A nanobody against dihydroneopterin aldolase

The target is 7,8-dihydroneopterin aldolase, a folate biosynthesis enzyme, from an unclassified bacterium. The site is a mostly helical surface, and the binder is a 125-residue nanobody, numbered sequentially rather than by an antibody scheme. All structures and binding effects here come from computed models, not measurements.

Target sequence: MNTLRLKNMKIFAYHGVNNYEKKFGAEFQIDLEITYDNNKSFISDKLKDVINYEEVYVDVEYCVKENKYNLIEALAEEILNFIMLKYTVVETSVVRVRKPFAPIKGIFDNIEFEIAKKRSDYE

Starting nanobody: QVQLVETGGGLVQTGGSLRLSCKASGRTDSIYDMGWFRQAPGKERDFVAKIRWFGDRTTYADSVKGRFTISRDNASNMVYLLMNNLKPEDTAVYYCAAKISGSSSDDDSGAYDYWGQGTQVTVSS

Predicted complex (target, then binder):
């Protein structure tokens, strides 16, 4: 079982329920962790033998930028479902979406939502 | 390169139903969204519905909400448009389209990269 992590993808987008969030946007931070088995040797040193993390990044960026969501939970689920449906070799996936400077009174760095699913959730 | 072939058009009475099918082939793993558009004679091509190829997210034009349902089957590389309660104003050539690149507009036909040949739907009074 191998793990690939795309850590802290910073993607500017216009998610949120408040008008200022929809108008001005924010830099959202996204983690993706996927697990998979690969029967091919990594010693071959060939891109075709591994999950292409550049393609994965572009897919995540599309999901984040394509439409506006009110809730980071919905954004996270969209990303997770896209990855699990496109990359059928993936056994488990975890998505974290962080919303910087949430519009609430308090002292913290950000709000983060995490969603995780496994292959069996898609059968 | 993606190829798209539509089937299922035909003549139907007002209030009737049709199901359109679109078979995708080629590099289907590069598809982000699949859409249906329609074009009546002398008019521009109008958005009907779209679905995330790898997901469940759907969007419908206001004129078809509640009557049309878009769905997909990745195992067969198919997209369907179930059209219920058809009206004469639904008469058009219906096109399947695939989007493989990012766009600022989901409803713009110019944002779609590959197109089928179209299938005629005629709704009689």
């Amino acid at each position: 079982m191998n793990t690939l992590r795309l850590k802290n993808m910073k993607i500017f987008a216009y998610h949120g329920v408040n008008n200022y969030e929809k108008k001005f946007g924010a830099e959202f931070q996204i983690d993706l962790e996927i697990t998979y088995d690969n029967n091919k040797s990594f010693i071959s040193d060939k891109l075709k033998d591994v999950i292409n993390y550049e393609e994965v990044y572009v897919d995540v960026e599309y999901c984040v930028k394509e439409n506006k969501y009110n809730l980071i939970e919905a954004l996270a689920e969209e990303i997770l479902n896209f990855i699990m449906l496109k990359y059928t070799v993936v056994e488990t996936s975890v998505v974290r979406v962080r919303k910087p400077f949430a519009p609430i009174k308090g002292i913290f760095d950000n709000i983060e939502f995490e969603i995780a699913k496994k292959r069996s959730d898609y059968e | 390169q993606v190829q798209l072939v539509e089937t299922g058009g035909g003549l139907v009475q007002t209030g009737g139903s049709l199901r359109l099918s679109c078979k995708a082939s080629g590099r289907t793993d590069s598809i982000y969204d699949m859409g249906w558009f329609r074009q009546a004679p002398g008019k521009e091509r109008d958005f009907v519905a779209k679905i995330r190829w790898f997901g469940d997210r759907t969007t419908y034009a206001d004129s078809v909400k509640g009557r049309f349902t878009i769905s997909r089957d990745n195992a067969s590389n198919m997209v369907y448009l179930l059209m219920n309660n058809l009206k004469p104003e639904d008469t058009a050539v219906y096109y399947c389209a695939a989007k493989i690149s990012g766009s600022s507009s989901d409803d713009d036909s110019g944002a779609y990269d590959y197109w089928g040949q179209g299938t005629q739907v005629t709704v009689s009074s």

The site includes the target's aromatic Tyr62 and Phe82, hydrophobic Leu85, and acidic Asp59, Glu66 and Glu78. The starting nanobody is the first baseline, and each round modifies the best design so far.

Round 1 puts methionine in place of Phe54 in CDR2, which rests against the target's Phe82, Leu85 and Lys86, and proline in place of Ser101 in CDR3, which grazes the target's Tyr62. With these swaps applied, binding is presumably much reduced. No reliable pose emerges. Losing the flat ring or stiffening CDR3 could each be responsible.

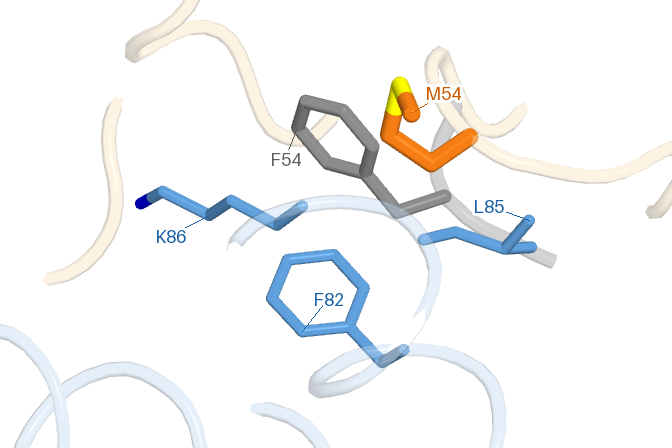
Methionine in place of Phe54 beside the target's Phe82, Leu85 and Lys86, with the old side chain gray, the new one orange and target residues blue. Only one of the repeated predictions is pictured each time, with dashes for its possible hydrogen bonds; some don't hold up in repeat predictions, and the text doesn't count them.

Round 2 puts alanine in place of Arg57 in CDR2, which lies against the target's Asn67 and Tyr69, and serine in place of Gly102 in CDR3, which skims the target's Tyr62. Carrying both, the nanobody is probably a stronger binder, and it becomes the baseline. Ala57 keeps only faint contact, while Ser102 packs against Tyr62. The long arginine may have been more burden than help, though the two effects are not separated.

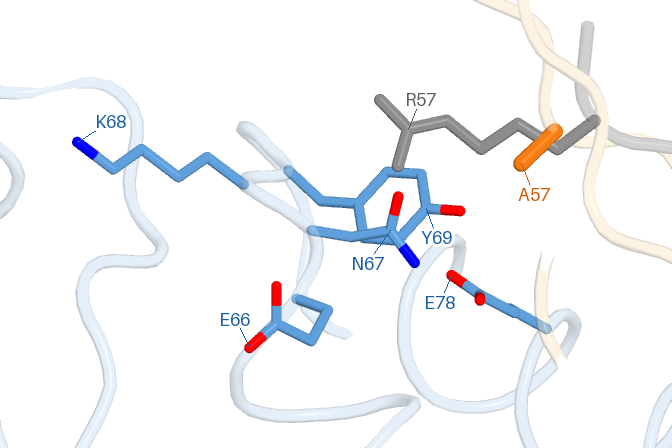
Alanine in place of Arg57, with the target's Asn67, Tyr69 and Glu78.

Round 3 puts isoleucine in place of Phe54, on the target's Phe82 and Leu85, and tyrosine in place of Ala57, at the fringe of its Asn67 and Tyr69. The pair is predicted to be highly unfavorable for binding. The model finds no dependable placement. Branched isoleucine may fit the ring's seat poorly, or tyrosine may crowd the loop.

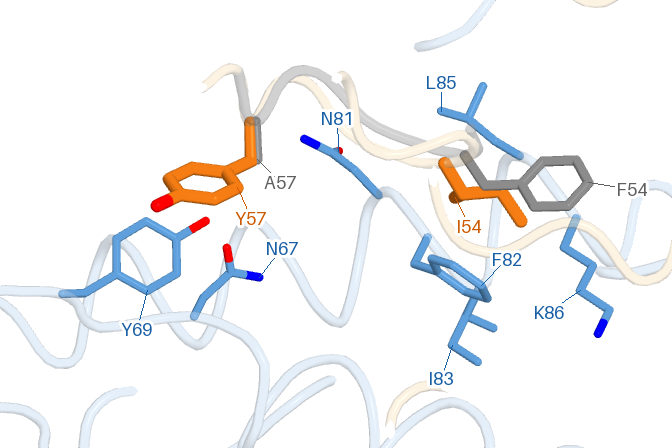
Isoleucine in place of Phe54 and tyrosine in place of Ala57, laid onto the earlier pose by the target's Asn67, Tyr69, Phe82 and Leu85.

Round 4 changes CDR3, with tyrosine in place of Ser105, which has no lasting contact, and glycine in place of Asp106, which sits near the target's like-charged Glu66. This variant, set against the baseline, is a stronger predicted binder and replaces it. Tyr105 lies on the target's Tyr62, Lys65 and Glu66, and the Gly106 backbone hydrogen-bonds to Glu66. The binder's Lys50 gains a salt bridge to that glutamate and its Arg52 a hydrogen bond to the target's Asn67, although its Asp33 now sits near Glu66. Added packing and relief of one repulsion plausibly both contribute.

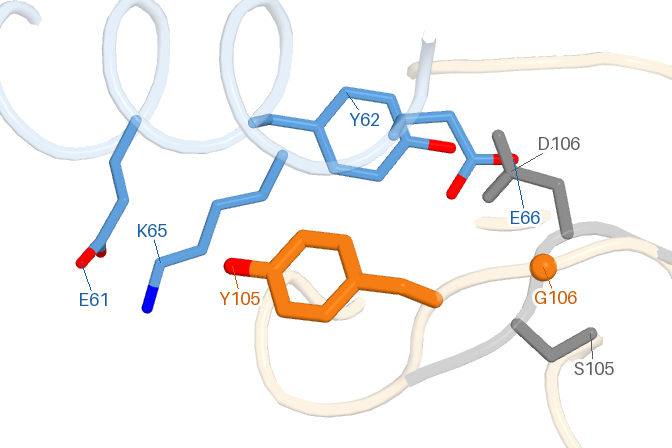
Tyrosine in place of Ser105 and glycine in place of Asp106, with the old binder laid onto the new pose by the target's Tyr62, Lys65 and Glu66.

Round 5 puts aspartate in place of Arg52 in CDR2 and alanine in place of the newly packed Tyr105. The arginine touches the target's Tyr62, Phe82 and Asn67 and forms a salt bridge with its Glu78. With these applied, modelled binding is sharply reduced. No credible complex forms, perhaps because an acid now faces Glu78 while the tyrosine's packing is also gone.

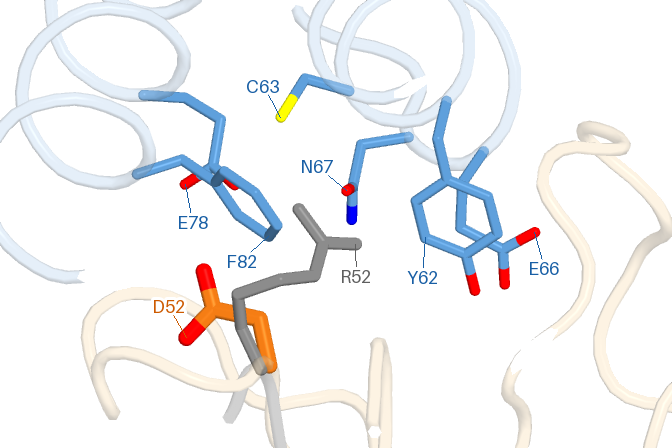
Aspartate in place of Arg52, laid onto the earlier pose by the target's Tyr62, Glu78 and Phe82.

Round 6 puts leucine in place of Phe54, over the target's Phe82, Leu85 and Lys86, and proline in place of Tyr105, over its Tyr62, Lys65 and Glu66. Carrying these, the nanobody is probably a far weaker binder. The pose is unresolved. Two broad aromatic contacts are removed at once, and either loss could matter.

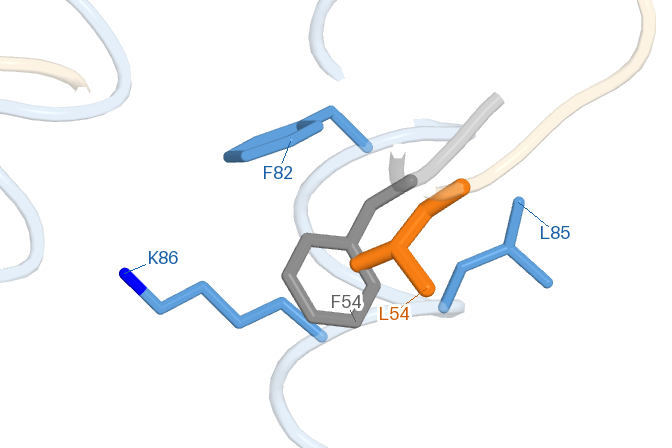
Leucine in place of Phe54, with the target's Phe82, Leu85 and Lys86.

Round 7 puts phenylalanine in place of Asp29 in CDR1, which now only brushes the target's Lys86, and aspartate in place of Gly106, whose backbone bonds to its Glu66. The combination is computed to be very unfavorable for binding. No pose can be trusted. Returning an acid beside Glu66 is a likely cost, but the bulky phenylalanine may share the blame.

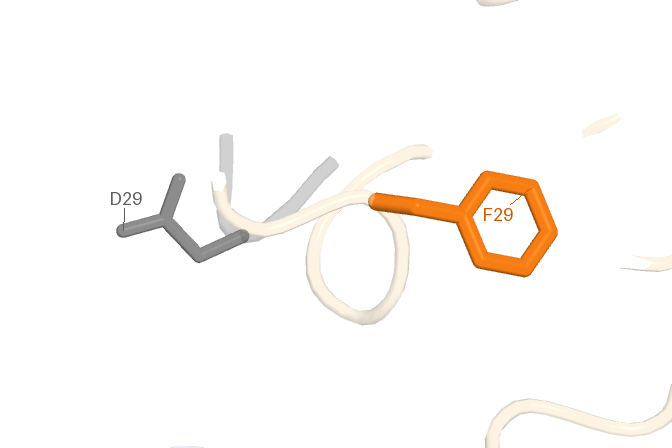
Phenylalanine in place of Asp29, laid onto the earlier pose, with no target residue near enough to draw.

Round 8 puts serine in place of Arg52, which bridges to the target's Glu78 and lies on its Tyr62 and Phe82, and glycine in place of the lightly touching Ala57. This variant, set against the baseline, is a weaker predicted binder. Ser52 and the backbones of the binder's Gly57 and Asp56 all hydrogen-bond to Glu78. Asp56 also bonds to the target's Asn81, but brings its negative charge near Glu78. The new bonds apparently do not repay that repulsion and the loss of arginine's charge and packing.

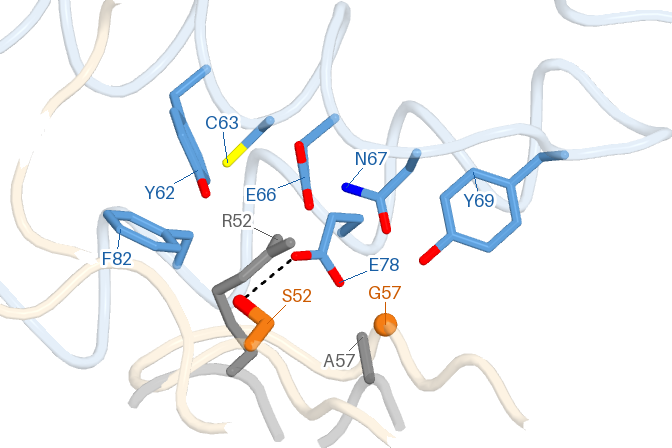
Serine in place of Arg52 and glycine in place of Ala57, with the target's Tyr62, Asn67, Glu78 and Phe82.

Round 9 puts phenylalanine in place of Asp33 in CDR1, which hydrogen-bonds to the target's Tyr62 near its Glu66, and alanine in place of Gly55 in CDR2, which grazes its Leu85. With both applied, binding is presumably greatly reduced. The model settles on no clear pose. The aspartate's bond may outweigh its awkward charge, or the CDR2 turn may need glycine's flexibility.

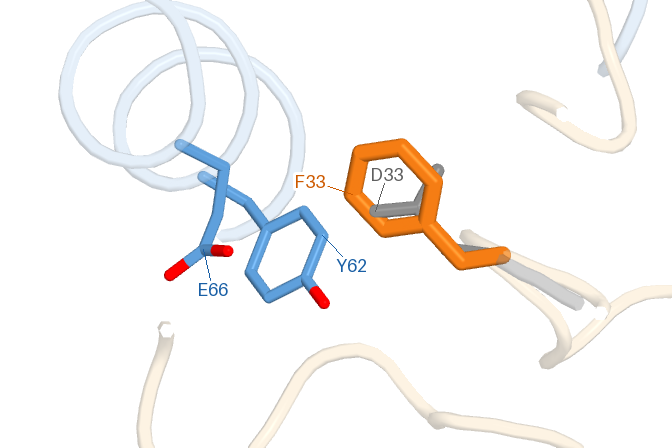
Phenylalanine in place of Asp33, with the target's Tyr62 and Glu66.

Round 10 puts asparagine in place of Ser101 and glycine in place of Ser102. Both serines now just skim the target's Tyr62, and Ser102 also its Val58. Carrying these, the nanobody is probably a stronger binder, and it becomes the baseline. The new residues touch just as lightly, and the binder's Arg52 loses its bond to the target's Asn67, so the contacts do not explain the gain.

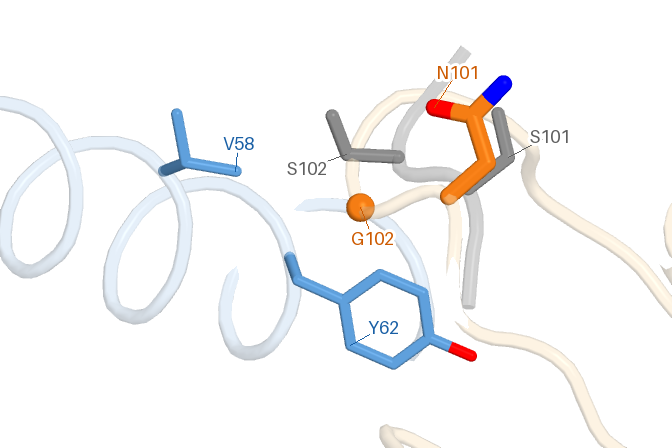
Asparagine in place of Ser101 and glycine in place of Ser102, with the target's Val58 and Tyr62.

Round 11 puts serine in place of Asp29, at the edge of the target's Lys86, and glutamate in place of Ser103 in CDR3, which has no steady partner. The pair is predicted to be roughly neutral for binding and is not kept. Ser29 still brushes Lys86, and Glu103 just reaches the target's Val58. Both positions seem peripheral.

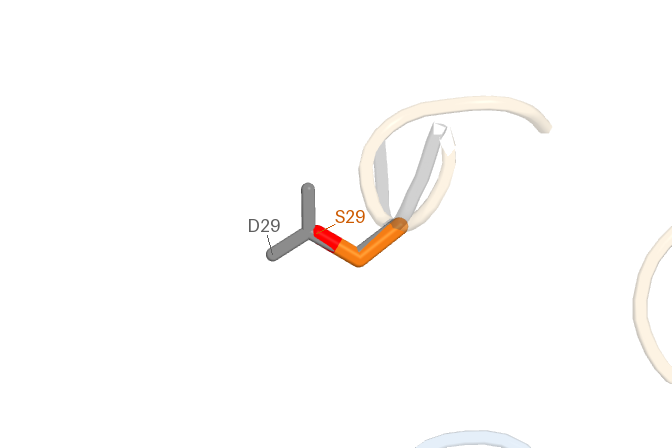
Serine in place of Asp29, with no target residue within drawing range.

Round 12 again puts serine in place of Asp29, near the target's Lys86, now with isoleucine in place of Thr58 in CDR2, which makes no stable contact. This variant is a roughly equivalent predicted binder, and the baseline stands. The contacts are unchanged, so the added hydrophobic group evidently finds nothing on the target to cover.

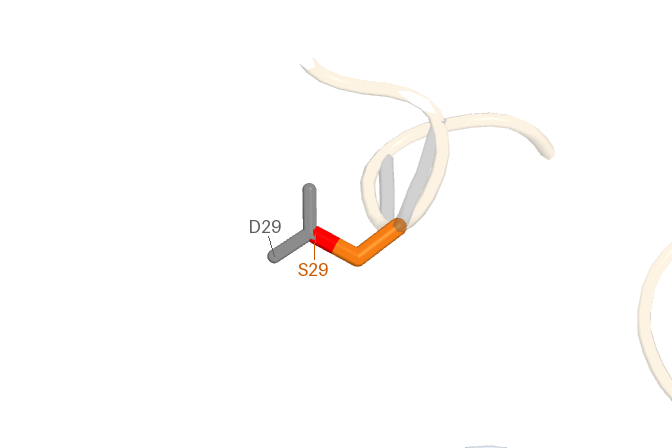
Serine in place of Asp29, shown without any nearby target residue.

Round 13 puts valine in place of Phe54, on the target's Phe82, Leu85 and Lys86, and isoleucine in place of Ala57, faintly touching its Asn67, Tyr69 and Glu78. With these applied, expected binding is severely reduced. No convincing arrangement appears. As in round 3, a ring is lost at 54 while bulk is added at 57, and either could be the cause.

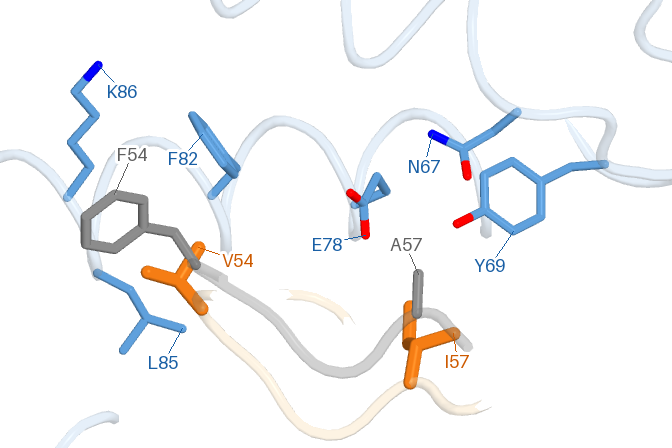
Valine in place of Phe54 and isoleucine in place of Ala57, with the target's Asn67, Tyr69, Phe82 and Leu85.

Round 14 puts glutamate in place of Asp33 and glutamine in place of Lys99 in CDR3. Both old residues pack against and hydrogen-bond to the target's Tyr62, and the lysine forms a salt bridge with its Glu66. Carrying these, the nanobody is probably a much weaker binder. Glu33 has no steady contact, while Gln99 bonds to Tyr62 and Glu66 without a charge. The binder's Lys50 loses its bridge too, and its Tyr32 shifts from the target's Asp59 toward Cys63 and Glu66. A new bond from the Asp29 backbone to the target's Lys86 seems poor compensation for the disrupted network.

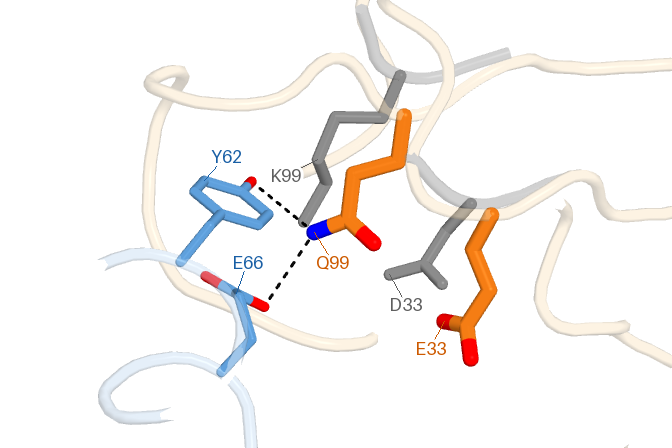
Glutamate in place of Asp33 and glutamine in place of Lys99, with the target's Tyr62 and Glu66.

Round 15 changes CDR2, with asparagine in place of Lys50, which pairs with the target's Glu66, and serine in place of Phe54, which covers its Phe82 and Leu85. The combination is computed to be strongly unfavorable for binding. No reliable pose is found, plausibly because a salt bridge and a hydrophobic contact vanish together.

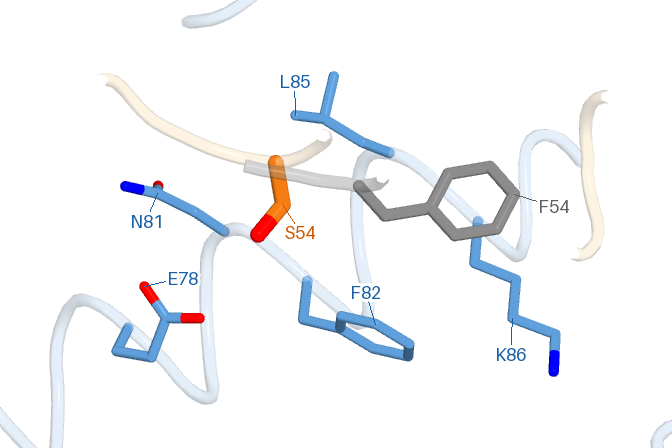
Serine in place of Phe54, with the target's Phe82, Leu85 and Lys86.

Round 16 puts serine in place of Asp29, bordering the target's Lys86, and threonine in place of Asp56 in CDR2, which has no persistent contact. This variant, set against the baseline, is predicted to bind about equally and is not adopted. Thr56 grazes the target's Glu78, and the binder's Arg52 regains its bond to the target's Asn67, which appears to count for little.

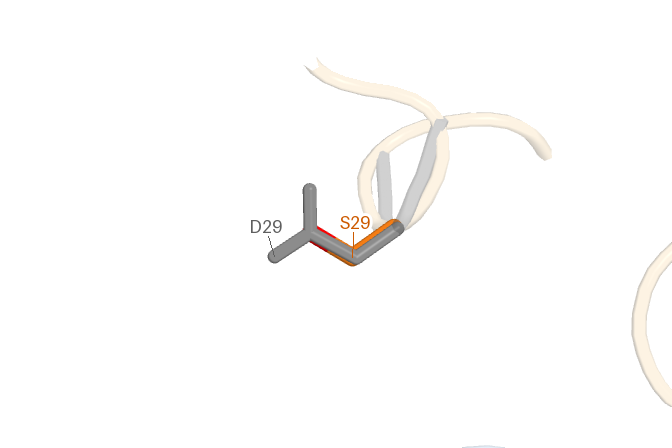
Serine in place of Asp29, with no target residue close enough to show.

The best design is the one from round 10, carrying Ala57, Asn101, Tyr105 and Gly106, with position 102 back at its original glycine. Its modelled interface is confident, and it is predicted to bind far better than the starting nanobody.

Final nanobody: QVQLVETGGGLVQTGGSLRLSCKASGRTDSIYDMGWFRQAPGKERDFVAKIRWFGDATTYADSVKGRFTISRDNASNMVYLLMNNLKPEDTAVYYCAAKINGSSYGDDSGAYDYWGQGTQVTVSS

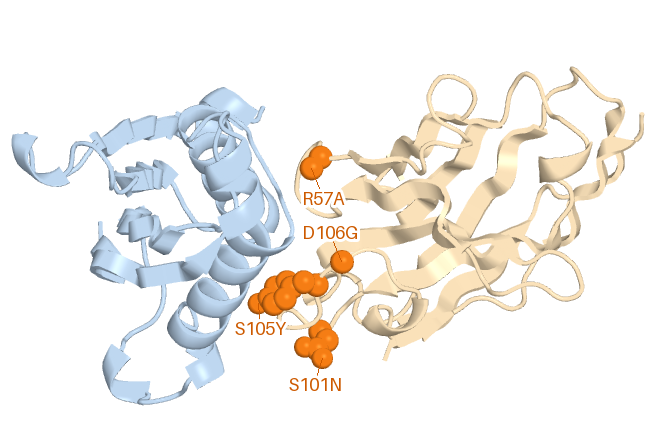
The final complex, with the target pale blue, the binder pale orange and the side chains that differ from the start as orange spheres.

The predictions favor a binder that surrounds the target's Tyr62 with Tyr32, Asp33, Arg52, Lys99 and Tyr105, with Tyr32 also bonding to the target's Asp59. They favor positive side chains opposite the target's acids: Lys50 and Lys99 for Glu66, and Arg52 for Glu78. They also favor phenylalanine at 54 over the target's Phe82 and Leu85, since every variant with an aliphatic or polar residue there lacks a reliable pose. Alanine suits 57 and glycine suits 106, while modest swaps at the binder's 29, 56, 58 and 103 change little.

Every swap comes paired with another, so these assignments remain inferences. With that caveat, the predictions argue against losing the rings at 54 and 105, removing the positive charges, enlarging Asp33, or placing an acid at 52 or 106, even though the binder's Asp33 and Asp107 are tolerated near the target's Glu66.